The target is nucleoside diphosphate kinase.

Target sequence: MAANKERTFIMVKPDGVQRGLVGKIIERFEQKGFKLVALKFTWASKELLEKHYADLSARPFFPGLVNYMNSGPVVPMVWEGLNVVKTGRQMLGATNPADSLPGTIRGDFCIQVGRNIIHGSDAVESAEKEIALWFNEKELVTWTPAAKDWIYE

Starting minibinder: MVIVELVEEDKEKLTYTVQIHDFNGNVNFIVAEVNKKTGEAVITDFYSDDIKDPEEGKRVIIRFRFEGVIYTMTTDEAVKKILKRVVESQ

All structures and binding effects here are computed, not measured, and may be mistaken.

## Variant 1: V27L and I51K

Problem: What happens with V27L in the binder's third strand and I51K in a loop?

Solution: The predicted effect is strongly negative. Originally, V27 touches target Y68 and hydrogen-bonds through its backbone to target N116, while I51 rests against target R115. Leucine may crowd the strand, or lysine may repel the arginine, but the variant cannot be placed reliably enough to tell.

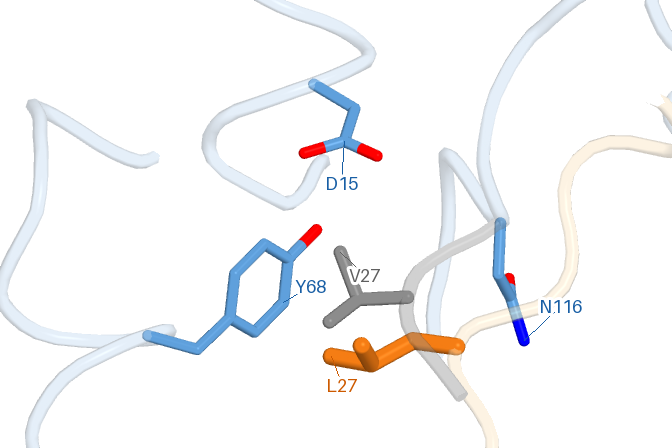
V27L near target D15, Y68 and N116, with the old side chain gray, the new one orange and target residues blue. Throughout, dashed lines are the polar contacts of just the one model drawn; some don't hold up in repeat predictions, and the text doesn't count them.

## Variant 2: F29W and I51T

Problem: How does F29W, on strand 3, fare alongside I51T?

Solution: It ranks far lower than the reference, still the starting design. F29 nestles among target F61, G64, L65 and Y68. Tryptophan may be too bulky for this helical patch, though no dependable complex emerges and I51T could contribute.

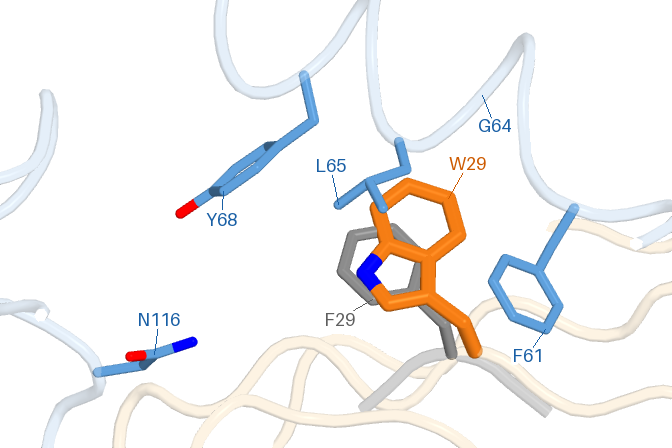
F29W beside target F61, G64, L65 and Y68.

## Variant 3: F29W and V31F

Problem: What if F29W comes with V31F, on the same strand?

Solution: The predicted loss is again large. The small V31 normally meets target P60, and with both side chains enlarged, the binder's placement is uncertain. Tryptophan is the common suspect, although it is never tested alone.

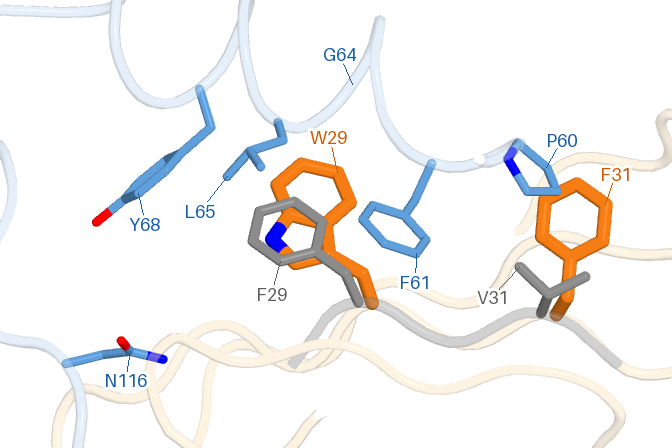
F29W and V31F near target P60, F61, L65 and Y68.

## Variant 4: D49E and G57F

Problem: What comes of D49E in the loop and G57F in helix 1?

Solution: The pair is predicted to boost binding and becomes the reference. E49 keeps the salt bridge to target K13 and adds hydrogen bonds to target H119 and, through its backbone, N116. Glutamate's extra reach may help, but F57 could also matter despite having no persistent target contact.

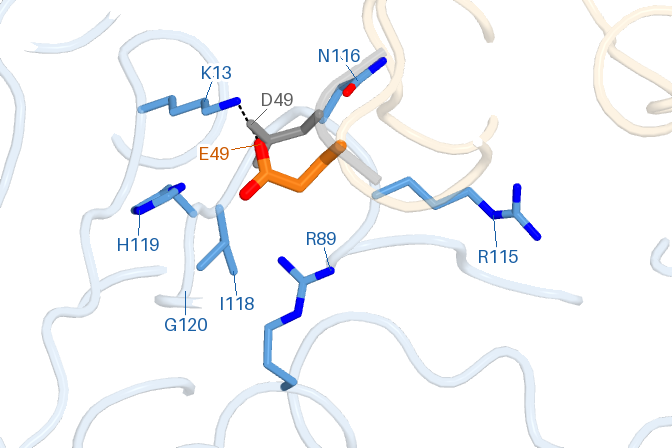
D49E among target K13, N116 and H119.

## Variant 5: Y47I and E49D

Problem: How do the loop mutations Y47I and E49D compare?

Solution: The variant ranks lower. Y47 spans target L56, F61 and L65, whereas isoleucine reaches only F61. D49 trades glutamate's partners for a salt bridge to target R115. Reduced hydrophobic coverage is a plausible cause, although the two effects are entangled.

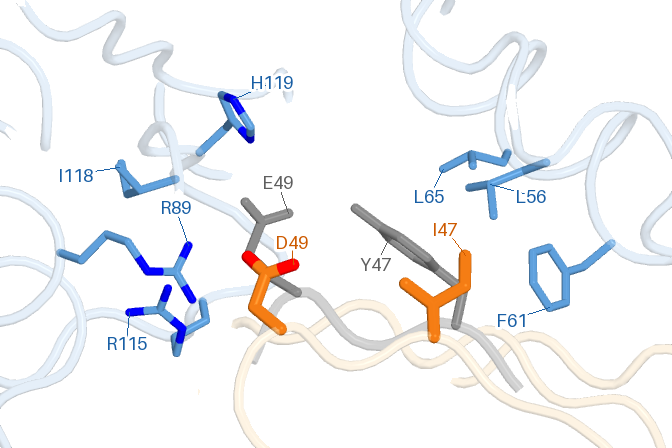
Y47I and E49D with target L56, F61, L65 and R115.

## Variant 6: N24H and E49Q

Problem: What do N24H and E49Q, both in loops, do?

Solution: They are predicted to diminish binding sharply. H24 settles against target I111 and Q112, which asparagine only grazed. Glutamine resembles glutamate but is neutral, and it loses the bonds to target K13, N116 and H119. This suggests that charge matters at position 49.

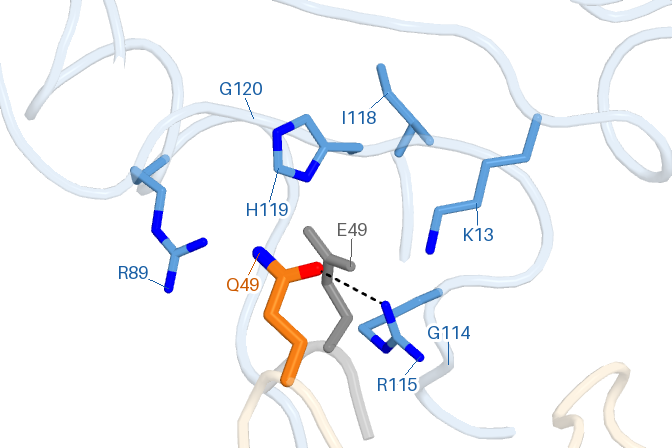
E49Q near target K13, R89 and H119.

## Variant 7: F29I and I51E

Problem: Where does F29I combined with I51E rank?

Solution: It is disfavored by the calculation. I29 retains target L65 and Y68 but gives up F61 and G64, and E51 loses isoleucine's contact with target R115. New contacts elsewhere, including a hydrogen bond from binder Y47 to target K13, apparently cannot compensate. A flat ring may cover the helical patch better than a branched chain.

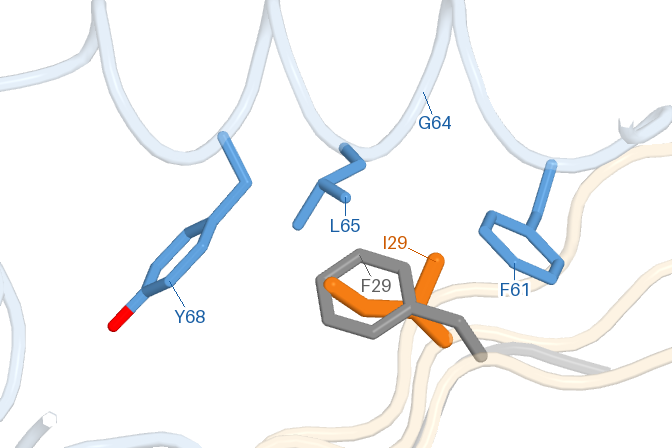
F29I against target F61, G64, L65 and Y68.

## Variant 8: E49D and V60P

Problem: What if E49D is paired with the loop mutation V60P?

Solution: The ranking is essentially unchanged, and the reference stays. D49 holds target K13 and H119 but drops the backbone bond to N116, while the new proline only brushes target R115. Aspartate seems adequate here, which cautions against crediting glutamate alone for variant 4.

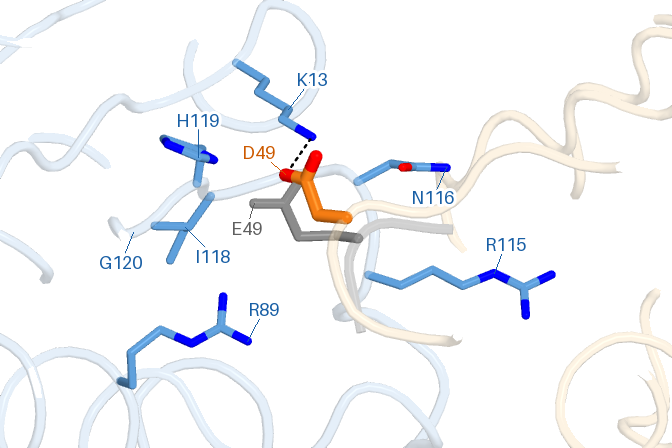
E49D beside target K13, N116 and H119.

## Variant 9: V42E and S48D

Problem: What follows from adding two acids, V42E on strand 4 and S48D in the loop?

Solution: A predicted gain makes this the new reference. Serine barely reached target N116, whereas D48 forms a salt bridge with target R115, which also gains a hydrogen bond from binder N28. This charge pairing is the likelier explanation, since position 42 has no lasting target contact before or after, but neither mutation is isolated.

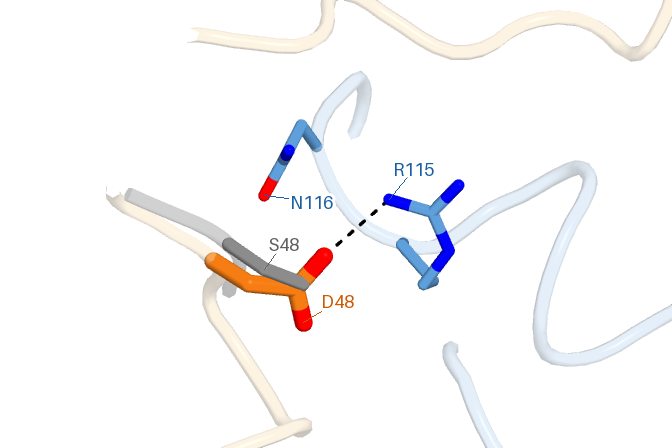
S48D with target R115 and N116.

## Variant 10: E49Y and I51V

Problem: How does the loop respond to E49Y and I51V?

Solution: The calculation strongly disfavors them. Tyrosine lies against target R89, H119 and G120 but cannot replace the salt bridge to K13. Valine loses isoleucine's marginal contact with target R115. As in variant 6, removing the acid probably costs most.

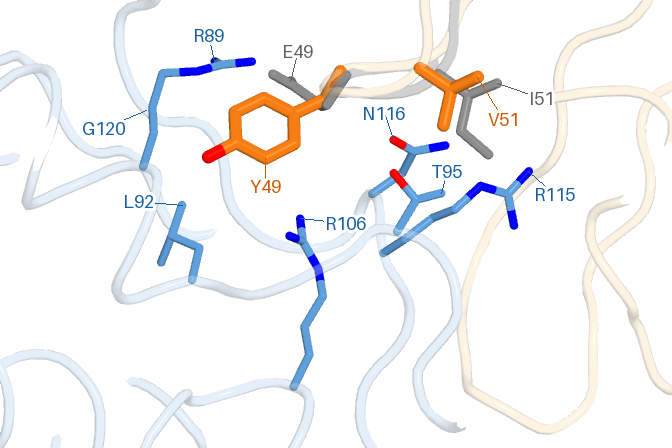
E49Y and I51V near target R89, R115 and G120.

## Variant 11: V2I and L14K

Problem: What is the effect of V2I on strand 1 and L14K on strand 2?

Solution: The predicted effect is positive, and both are carried forward. Neither position steadily touches the target before or after, so direct contacts do not explain it. Elsewhere, the backbones of binder G25 and V27 gain hydrogen bonds to target R19 and R115, respectively, while binder T17 slips off target P60.

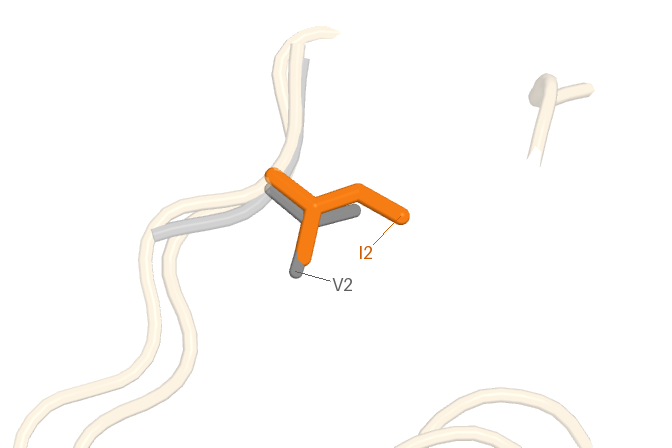
V2I, with no target residue close enough to draw.

## Variant 12: E49D and P54I

Problem: What does E49D do alongside P54I in helix 1?

Solution: The predicted effect is about neutral, and neither is kept. D49 preserves the salt bridge to target K13 while losing hydrogen bonds to target R89 and H119. Position 54 stays out of the interface. Charge again appears more important than length at position 49.

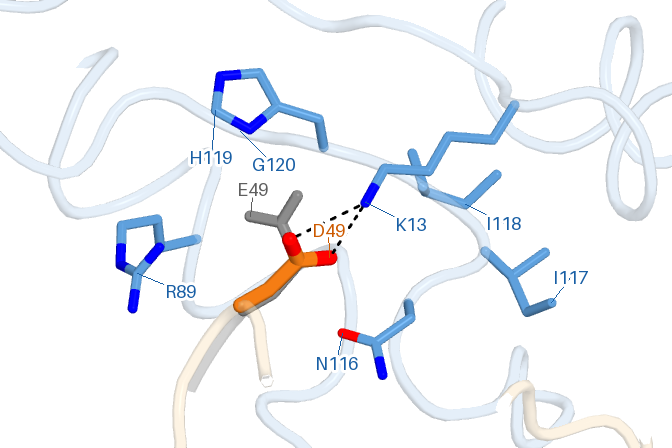
E49D among target K13, R89, N116 and H119.

## Variant 13: T17I and N26D

Problem: How do T17I on strand 2 and N26D on strand 3 fare?

Solution: They rank far lower. Locally both look attractive: I17 leans on target P60, and D26 forms a salt bridge with target R115. However, the backbone hydrogen bonds recently gained by binder G25 and V27 disappear. The new contacts may come at the price of a poorly seated strand.

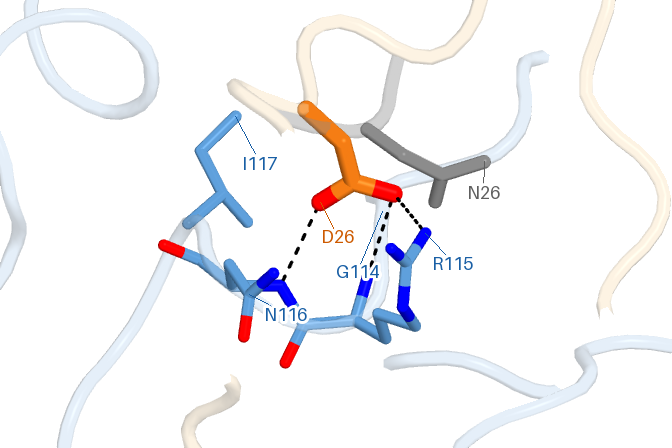
N26D beside target G114, R115 and N116.

## Variant 14: H21G and Y47E

Problem: What about H21G on strand 2 together with Y47E?

Solution: The result is a large predicted loss. Glycine gives up histidine's hydrogen bond to target D15 and its contact with Y68. Y47 had bonded to target K13 and covered Y53, L56, F61 and L65, of which glutamate keeps only F61. A charge probably suits this oily patch poorly, and glycine may also loosen the strand.

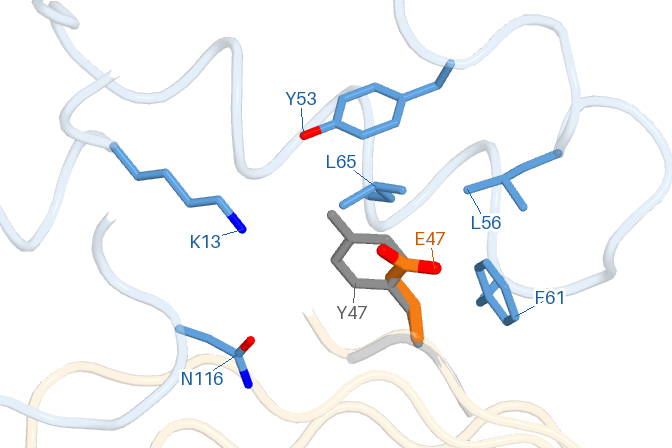
Y47E near target K13, Y53, L56, F61 and L65.

## Variant 15: D45H and F57M

Problem: What changes with D45H on strand 4 and F57M in helix 1?

Solution: Predicted binding is greatly diminished. D45 forms a salt bridge with target R59 and touches F61, whereas histidine merely skims R59. Residue 57 hardly reaches target R115 in either form. The broken charge pair is the visible suspect, though F57 might support the binder's fold.

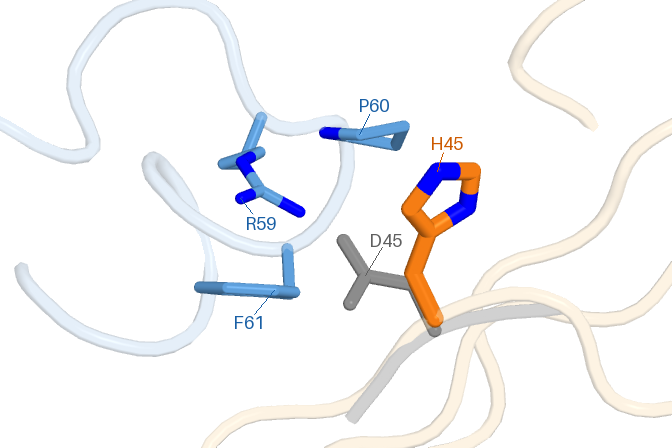
D45H with target R59, P60 and F61.

## What the target wants

Variant 11 is the best design and ranks far higher than the start. It carries V2I, L14K, V42E, S48D, D49E and G57F.

Final sequence: MIIVELVEEDKEKKTYTVQIHDFNGNVNFIVAEVNKKTGEAEITDFYDEDIKDPEEFKRVIIRFRFEGVIYTMTTDEAVKKILKRVVESQ

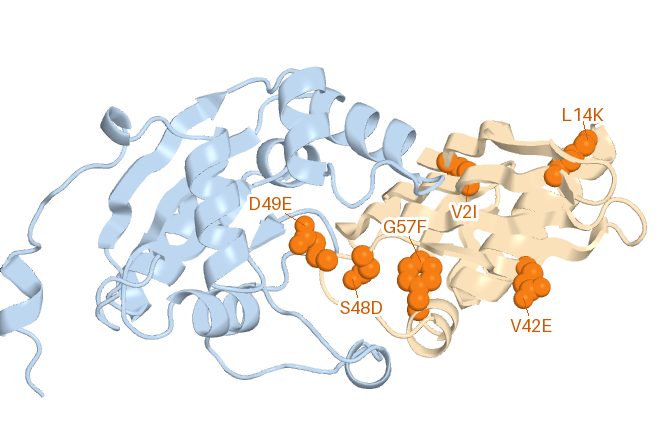
The final complex, with the target pale blue, the binder pale orange and side chains that differ from the start as orange spheres.

The predictions favor acids facing the target's basic residues: binder D45, D48, E49 and D50 pair with target R59, R115, K13 and R89, respectively. Either acid appears workable at position 49.

They also favor aromatic rings on the hydrophobic patch, with binder F29 against target L65 and Y68, and binder Y47 across target Y53, L56, F61 and L65. Binder H21 and the compact V27 and V31 flank these contacts, while the backbone of strand 3 bonds to target R19, R115 and N116.

Because the mutations come in pairs, individual blame is an inference. Still, the calculation disfavors variants that remove the acid at binder position 45 or 49, resize F29, enlarge V27 or V31, or strip the ring from H21 or Y47. It also suggests avoiding new side-chain contacts that cost strand 3 its backbone hydrogen bonds.